Side-chain swaps in a minibinder against a DUF427 protein

The target is a DUF427 domain-containing protein from Paracoccaceae, and the sequence used here may be one domain of it.

Target sequence: MASDIRIRKVPGRWVVRSDGAVLAETADALELEEDTLAPIILFPREDVAMAFLDAEGREDRALGTTQHFALVDASTTTPAVAWSVETPHADAARLAGHIAFDMRKVTVERL

Starting binder, 80 residues: MKISKKEARKIMKKAPLKLKSSKEIEELAKELGVEDPEIKEVVDGQPAIAYAVAKNGKLYFTLITKDGEVYSFLIGKLLN

Computed backbone of the complex, before any changes:
């Protein structure tokens, strides 16, 4: 059970890249820290190339109902590239309107 | 200008996030159809980070100068 979380605004300009292309870029990133998990950088939805992300399955998780997204290419679709907490629980309310990315599939970095 | 998702992906791949010379930036801007005289003034003969990025249903050509200033130029609007 992920019961201890911390959410804070992080400084700097952050980007998400996939195959060289920039999928997201923001100066207003959040960092989510959960107990034993690696920190996660989240991007305001308006700073993400949402047109290239297709909604796929939803699931109930500790932080709230989580929407998963696939990355759409012209000839391929890469599943589970990104996610958002659509209805966060009270202790995760700051995550509303933000998108996180699977760092094993895309590069998340501070410029 | 209206841009399909497929065309936008091609543009974004042509303009990856990377430090580029002023000549590369001007040539890339021309190729992308972004003919704004401010681009030349902003780079002022120096390299800058330049890339294409999609935000809020639009595609932009973005420059980050050596001083850390960010300039964005509209390439076009994305089709649904």
């Amino acid at each position: 059970m992920a019961s201890d979380i911390r959410i804070r605004k992080v400084p700097g300009r952050w980007v998400v890249r996939s195959d060289g292309a920039v999928l997201a870029e923001t100066a207003d990133a959040l960092e989510l820290e959960e107990d034993t998990l690696a920190p996660i950088i989240l991007f305001p939805r308006e700073d993400v190339a949402m047109a290239f992300l297709d909604a796929e399955g939803r699931e109930d998780r500790a932080l709230g109902t989580t929407q998963h997204f696939a990355l759409v290419d012209a000839s391929t679709t890469t599943p589970a590239v990104a996610w958002s907490v659509e209805t966060p629980h009270a202790d995760a309310a700051r995550l509303a309107g933000h998108i996180a990315f699977d760092m094993r599939k895309v590069t998340v970095e501070r410029l | 200008m209206k841009i399909s998702k497929k065309e936008a992906r091609k543009i974004m791949k042509k303009a990856p996030l990377k430090l580029k010379s002023s000549k590369e930036i001007e040539e890339l801007a021309k190729e992308l159809g972004v003919e704004d005289p401010e681009i030349k003034e902003v780079v002022d003969g120096q390299p800058a980070i330049a890339y294409a990025v999609a935000k809020n249903g639009k595609l932009y050509f973005t420059l980050i100068t050596k001083d850390g200033e960010v300039y964005s130029f509209l390439i076009g609007k994305l089709l649904n």

The target's site includes strand residues Val15, Ala21, Val22, Leu23, Glu25 and Leu71, and a helix bearing Ala51 and Phe52. Loops add Gly20, Ala49, Ala74 and Leu111, along with the charged Arg13, Asp19, Glu46, Asp47 and Asp73. The binder meets this surface mainly with its first helix, the following loop and its second strand.

All structures and effects on binding described here are a prediction model's presumably sensible estimates, and none has been measured. Each mutant is built from and compared with the baseline, the best design so far.

The first mutant combines K13S, Y51I and I64K. Binder Lys13 forms salt bridges with target Asp19 and Asp73, binder Tyr51 rests on Val22 and hydrogen-bonds to Glu25, and binder Ile64 grazes Arg13 and Leu111. The mutant is predicted to bind far worse and has no reliable placement on the target. The lost polar links may be responsible, but the swaps cannot be separated.

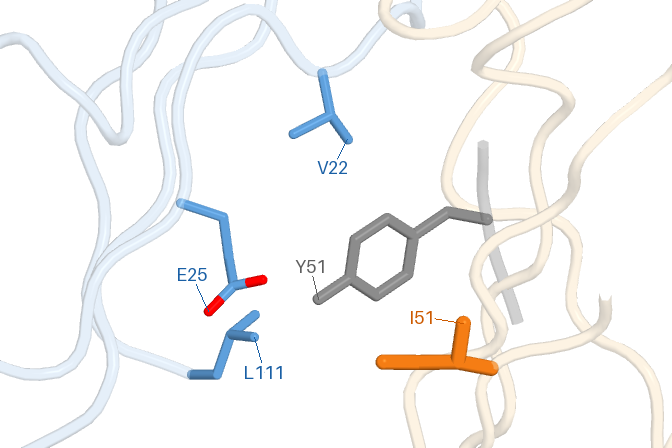
Y51I, overlaid on the earlier pose, near target Val22, Glu25 and Leu111, with the old side chain gray, the new one orange and the target's residues blue. Each close-up shows one of several predicted models, with close polar atoms joined by dashes; the text follows the consensus of the predictions, so the two can differ.

K5E is paired with Y51E. Binder Lys5 lies against target Ala51 and hydrogen-bonds to its backbone, while Tyr51 contacts the target's Val22 and Glu25. By the score this pair is far inferior, and its pose is uncertain. Glutamate cannot donate either hydrogen bond, and at position 51 it would probably repel Glu25.

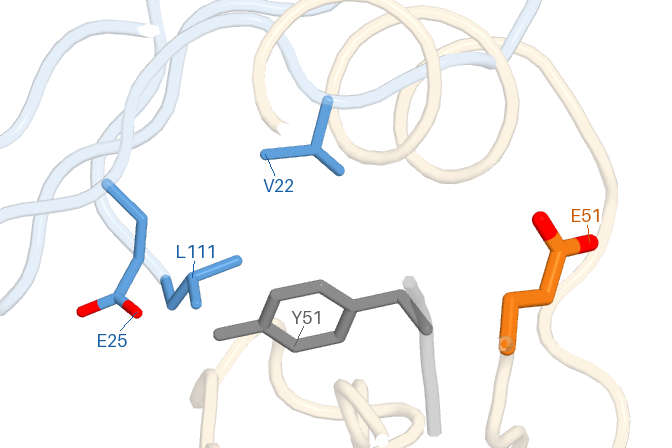
Y51E, overlaid on the earlier pose, near target Val22, Glu25 and Leu111.

Y51F removes only the hydroxyl from the binder tyrosine that touches target Val22 and Glu25. Predicted binding is far worse, with no dependable pose. Since the ring remains, the hydrogen bond to Glu25 is the likely missing element, which would also fit the isoleucine and glutamate results.

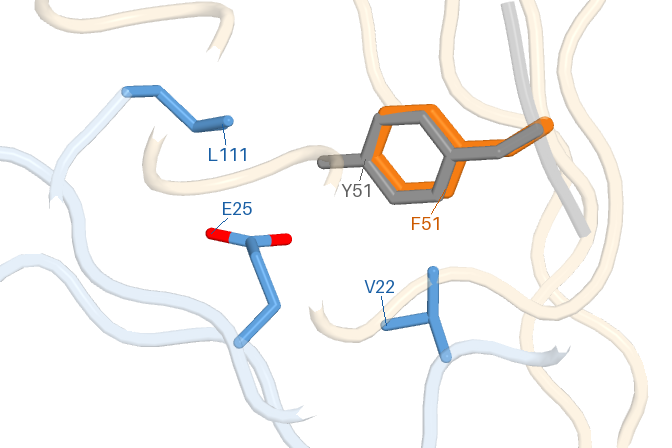
Y51F, overlaid on the earlier pose, near target Val22, Glu25 and Leu111.

K55F and V70L come together. Binder Lys55 lies along target Glu25 and Asp47, holding Glu25 by a salt bridge and a backbone hydrogen bond, and binder Val70 touches target Arg13. The mutant is far inferior by the score and cannot be placed with confidence. Phenylalanine plausibly suits this acidic patch poorly, though V70L may share the blame.

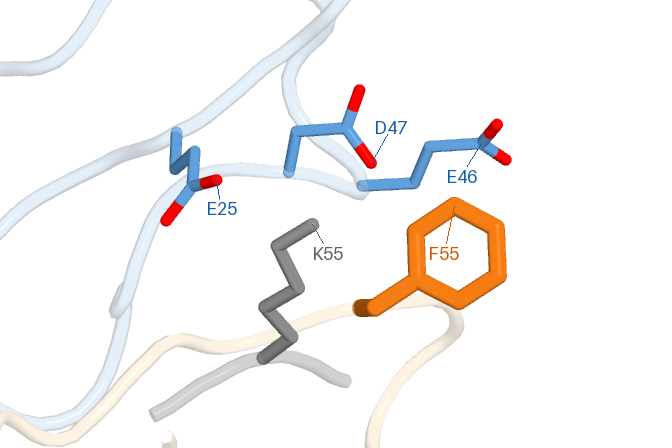
K55F beside target Glu25, Glu46 and Asp47.

R9W changes a residue in the binder's first helix that leans on target Phe52 and forms a salt bridge with Asp73. This mutant is predicted to bind better and becomes the baseline. Trp9 contacts the target's Ala21, Leu23, Phe52, Leu71 and Asp73. Covering this largely nonpolar patch with a broad ring apparently outweighs the loss of both Arg9's and Lys13's salt bridges to Asp73.

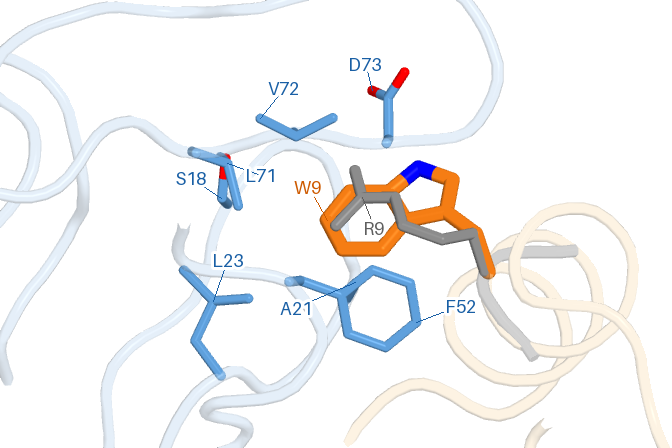
R9W among target Ala21, Leu23, Phe52, Leu71 and Asp73.

W9R and V53F restore the binder's arginine in place of the tryptophan on that patch and enlarge a valine resting on target Val22. The result is far inferior by the score, without a trustworthy pose. The mutant amounts to the starting design plus V53F, so its uncertain placement suggests that phenylalanine is too bulky at position 53.

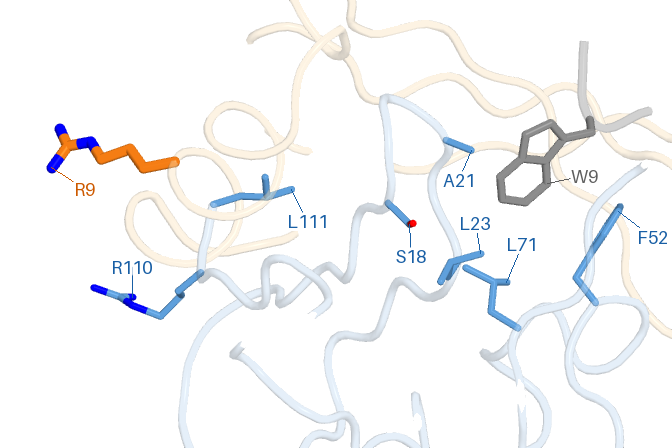
W9R, overlaid on the earlier pose, near target Ala21, Leu23, Phe52 and Leu71.

M12Y acts alone on a binder methionine that touches target Ala21 and Phe52. The model predicts far worse binding and finds no convincing arrangement. A rigid, polar-tipped ring may not fit where a flexible nonpolar chain does.

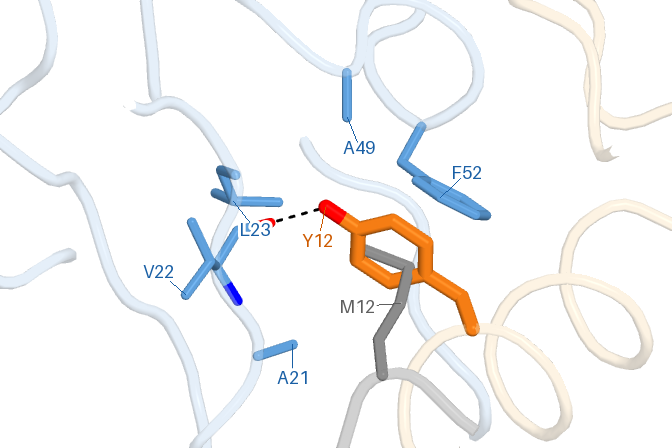
M12Y near target Ala21, Val22, Leu23 and Phe52.

Another mutant joins W9R, L17F and V53I. In the baseline, binder Trp9 covers the patch around target Phe52, Leu17 contacts target Val15, Val22 and Leu111, and Val53 also meets Val22. It is predicted to bind far worse, and its pose is unresolved. Losing the tryptophan probably costs something, and either enlarged side chain could add crowding near Val22.

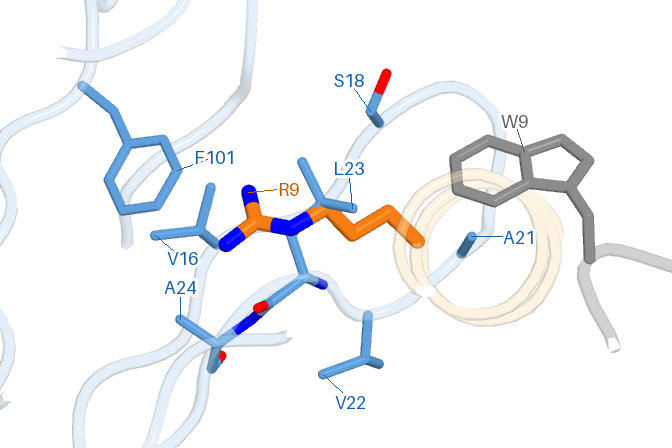
W9R, overlaid on the earlier pose, near target Ala21, Val22 and Leu23.

A8I and K13V alter the binder's first helix, where Ala8 brushes target Phe52 and Lys13 pairs with target Asp19. The score rates the mutant far inferior, and no reliable pose emerges. Valine cannot keep the salt bridge, and two beta-branched residues may also weaken the helix.

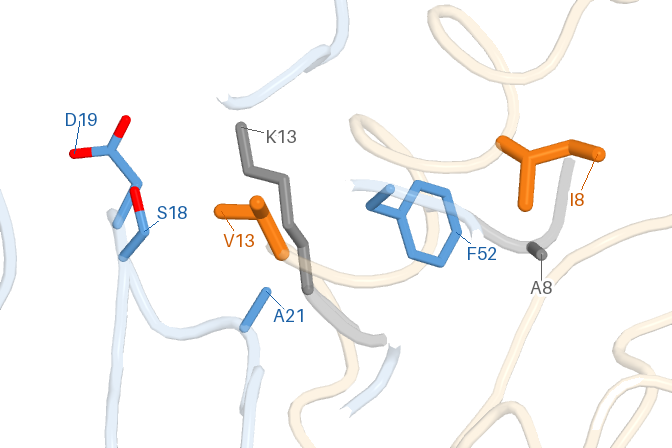
K13V and A8I near target Ser18, Asp19, Ala21 and Phe52.

K5I, K6V and I64A are introduced together. Binder Lys5 bonds to the backbone of target Ala51 and touches Phe52, Lys6 meets target Ala74, and Ile64 skims target Arg13 and Leu111. Binding is predicted to be far worse, with the placement in doubt. Removing Lys5's hydrogen bond is one possible cause, and a cavity left by the smaller residue 64 is another.

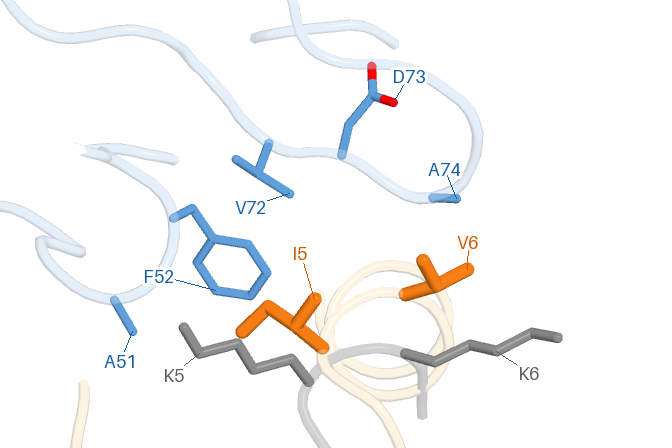
K5I and K6V near target Ala51, Phe52, Asp73 and Ala74.

K13Y with L17F replaces the binder lysine paired with target Asp19 and the leucine lying on target Val15, Val22 and Leu111. This combination is far inferior by the score. Tyr13 settles on target Ala21, while Phe17 keeps the leucine's partners and adds target Arg17 and a backbone hydrogen bond with Gly20. However, the Asp19 salt bridge and binder Tyr51's bond to Glu25 both vanish, suggesting that extra packing does not repay these polar losses.

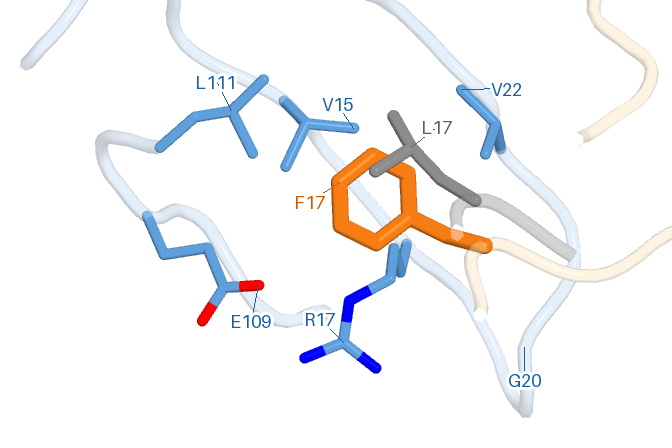
L17F among target Val15, Arg17, Gly20, Val22 and Leu111.

P16N changes a binder loop residue that now only grazes target Gly20. Predicted binding is about the same, so the baseline keeps its proline. Asn16 sits against Gly20, and binder Leu17 gains contact with target Arg17, but these additions seem to matter little.

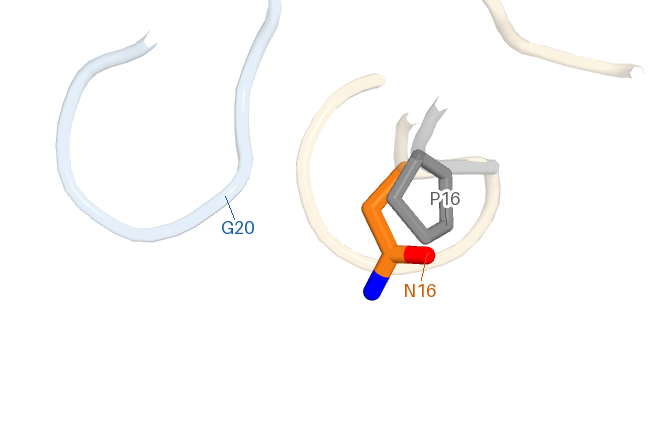
P16N beside target Gly20.

M12Q puts a polar side chain of similar length in place of the binder methionine on target Ala21 and Phe52. It is predicted to bind far worse. Gln12 hydrogen-bonds to the backbone of target Val22 but gives up the methionine's packing. Together with M12Y, this implies that the position needs a flexible, nonpolar side chain.

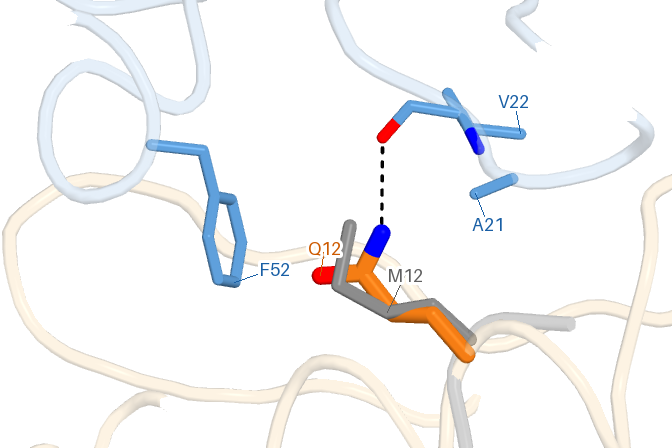
M12Q near target Ala21, Val22 and Phe52.

K5Q and L17Y change the binder lysine at target Ala51 and Phe52 and the leucine at target Val15, Val22 and Leu111. By the score, the mutant falls far below the baseline. Gln5 keeps the backbone hydrogen bond and the Phe52 contact but no longer packs against Ala51. Tyr17 touches target Arg17 and Leu111 and leaves both valines. That lost nonpolar contact is a plausible cause, although neither swap is isolated.

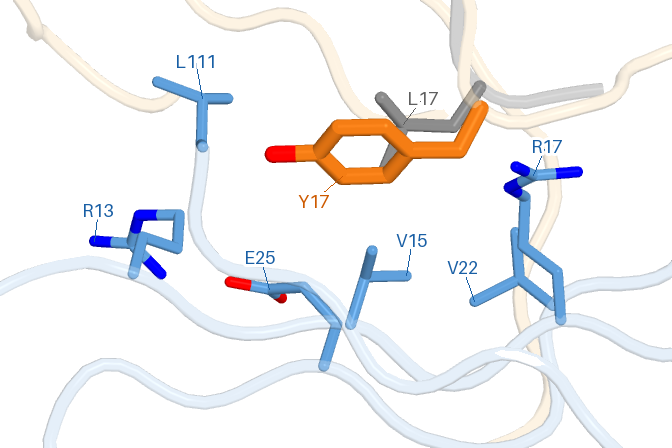
L17Y near target Val15, Arg17, Val22 and Leu111.

K2E accompanies V53A. Binder Lys2 has no lasting contact with the target, whereas Val53 rests on target Val22. The pair is superior by the score, and both swaps enter the baseline. Glu2 remains out of contact, Ala53 still reaches Val22, and binder Trp9 gains target Ala74. A smaller residue 53 may let the surfaces settle together, consistent with the phenylalanine and isoleucine mutants, but K2E could also contribute.

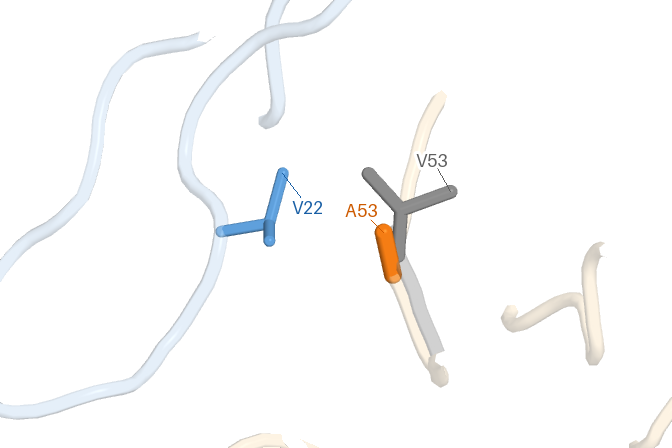
V53A beside target Val22.

A8N, A54L and I64V alter lightly engaged binder residues: Ala8 near target Phe52, Ala54 near target Val48, Ala49 and Phe52, and Ile64 near target Arg13 and Leu111. The prediction is for far worse binding, with no secure pose. Such faint contacts do not explain the result, though the alanines may occupy tight spaces.

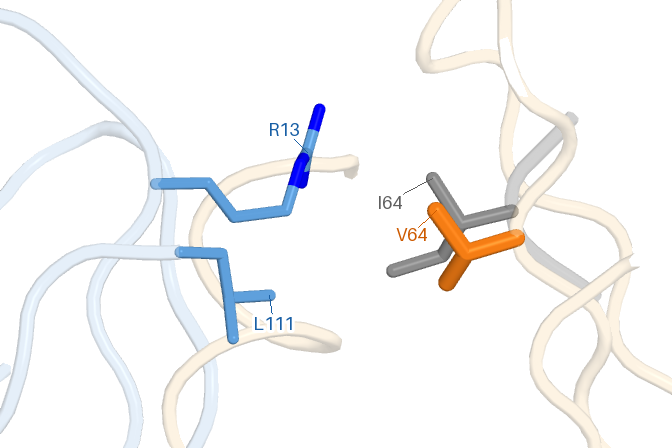
I64V, overlaid on the earlier pose, near target Arg13 and Leu111.

L17Q is combined with Y51N. Binder Leu17 now contacts target Val15, Arg17, Val22 and Leu111, with a backbone hydrogen bond to Arg17, and Tyr51 holds target Val22 and Glu25. This mutant is far inferior by the score. Gln17 has no persistent partner, and Asn51 touches Val22 but misses Glu25. Binder Ala53 also leaves Val22, while Val70 picks up target Arg13. Glutamine is probably too polar for its patch, and asparagine too short to reach the acid.

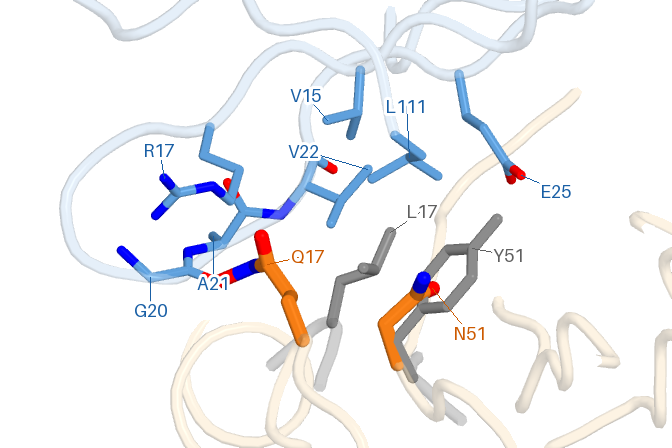
L17Q and Y51N near target Val15, Arg17, Val22, Glu25 and Leu111.

A8K and A54M lengthen two binder alanines, one brushing target Phe52 and the other close to Val48, Ala49 and Phe52. The mutant is predicted to bind far worse and lacks a credible pose. Limited room would fit every mutant at these positions, but neither has been changed alone.

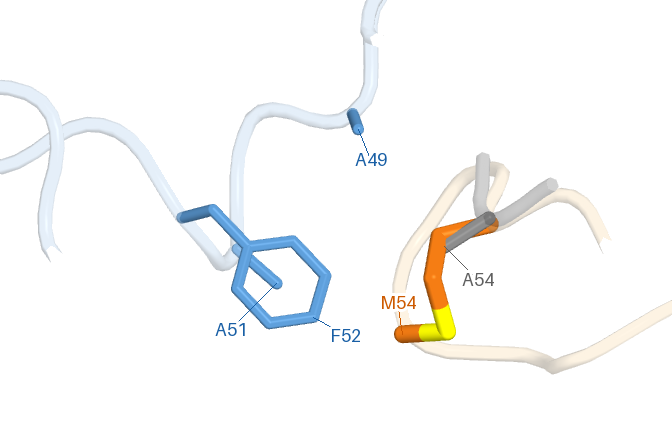
A54M, overlaid on the earlier pose, near target Ala49, Ala51 and Phe52.

S72R, L78I and N80D are made together. Binder Ser72 and Asn80 have no regular target partners, and Leu78 just reaches target Ala51 and Phe52. The mutant is predicted to bind better, and all three swaps are kept. Arg72 forms a salt bridge with target Glu25, despite lying near the like-charged Arg13. Asp80 touches target Ala51, and Ile78 stays marginal. Elsewhere, binder Pro16 gains contact with Gly20, Ala54 with Ala49, and Lys55 a hydrogen bond to the Glu25 backbone, while Trp9 loses target Ala74 and Leu17 loses Val22. The new salt bridge is a plausible source of the gain, but no swap can be credited alone.

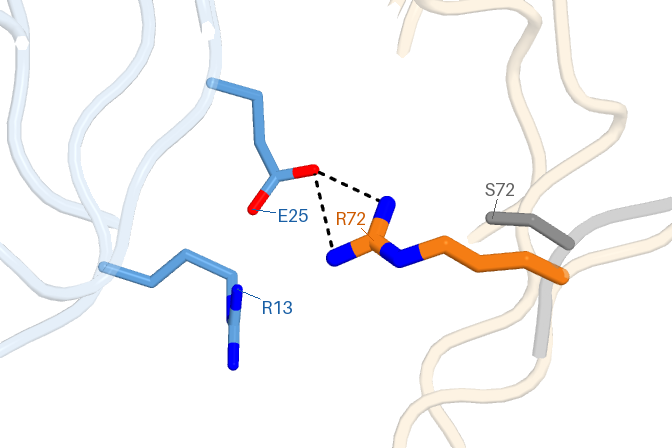
S72R near target Arg13 and Glu25.

This mutant is the best design overall, carrying K2E, R9W, V53A, S72R, L78I and N80D. It is predicted to bind far better than the starting design, and its interface is modelled with confidence.

Final binder: MEISKKEAWKIMKKAPLKLKSSKEIEELAKELGVEDPEIKEVVDGQPAIAYAAAKNGKLYFTLITKDGEVYRFLIGKILD

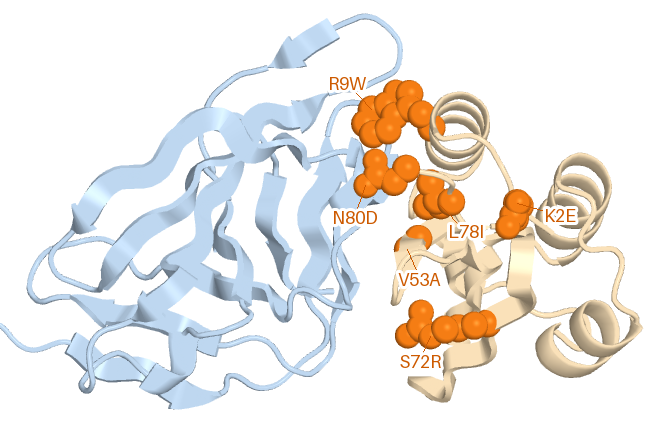
The whole final complex, with the target pale blue, the binder pale orange and the side chains that differ from the start as orange spheres.

For this target, the predictions favor nonpolar coverage of the patch around Phe52 together with polar links to Glu25. Single swaps give the clearest evidence: a broad aromatic tryptophan at binder position 9 over target Ala21, Leu23, Phe52 and Leu71, a flexible methionine at 12 beside it, and a tyrosine at 51 whose hydroxyl reaches Glu25. Position 16 tolerates proline or asparagine.

Less certainly, since the evidence comes from combined swaps, the predictions favor lysine at binder position 5 for the target's Ala51 backbone, lysine at 13 for Asp19, lysine at 55 for Glu25 and Asp47, and arginine at 72 for Glu25. They also favor leucine at 17 against target Val15 and Leu111, and small side chains at 8, 53 and 54. They argue against adding bulk at those small positions, placing polar or aromatic residues at 12 or 17, and giving up the bonds to Asp19 or Glu25 in exchange for more packing.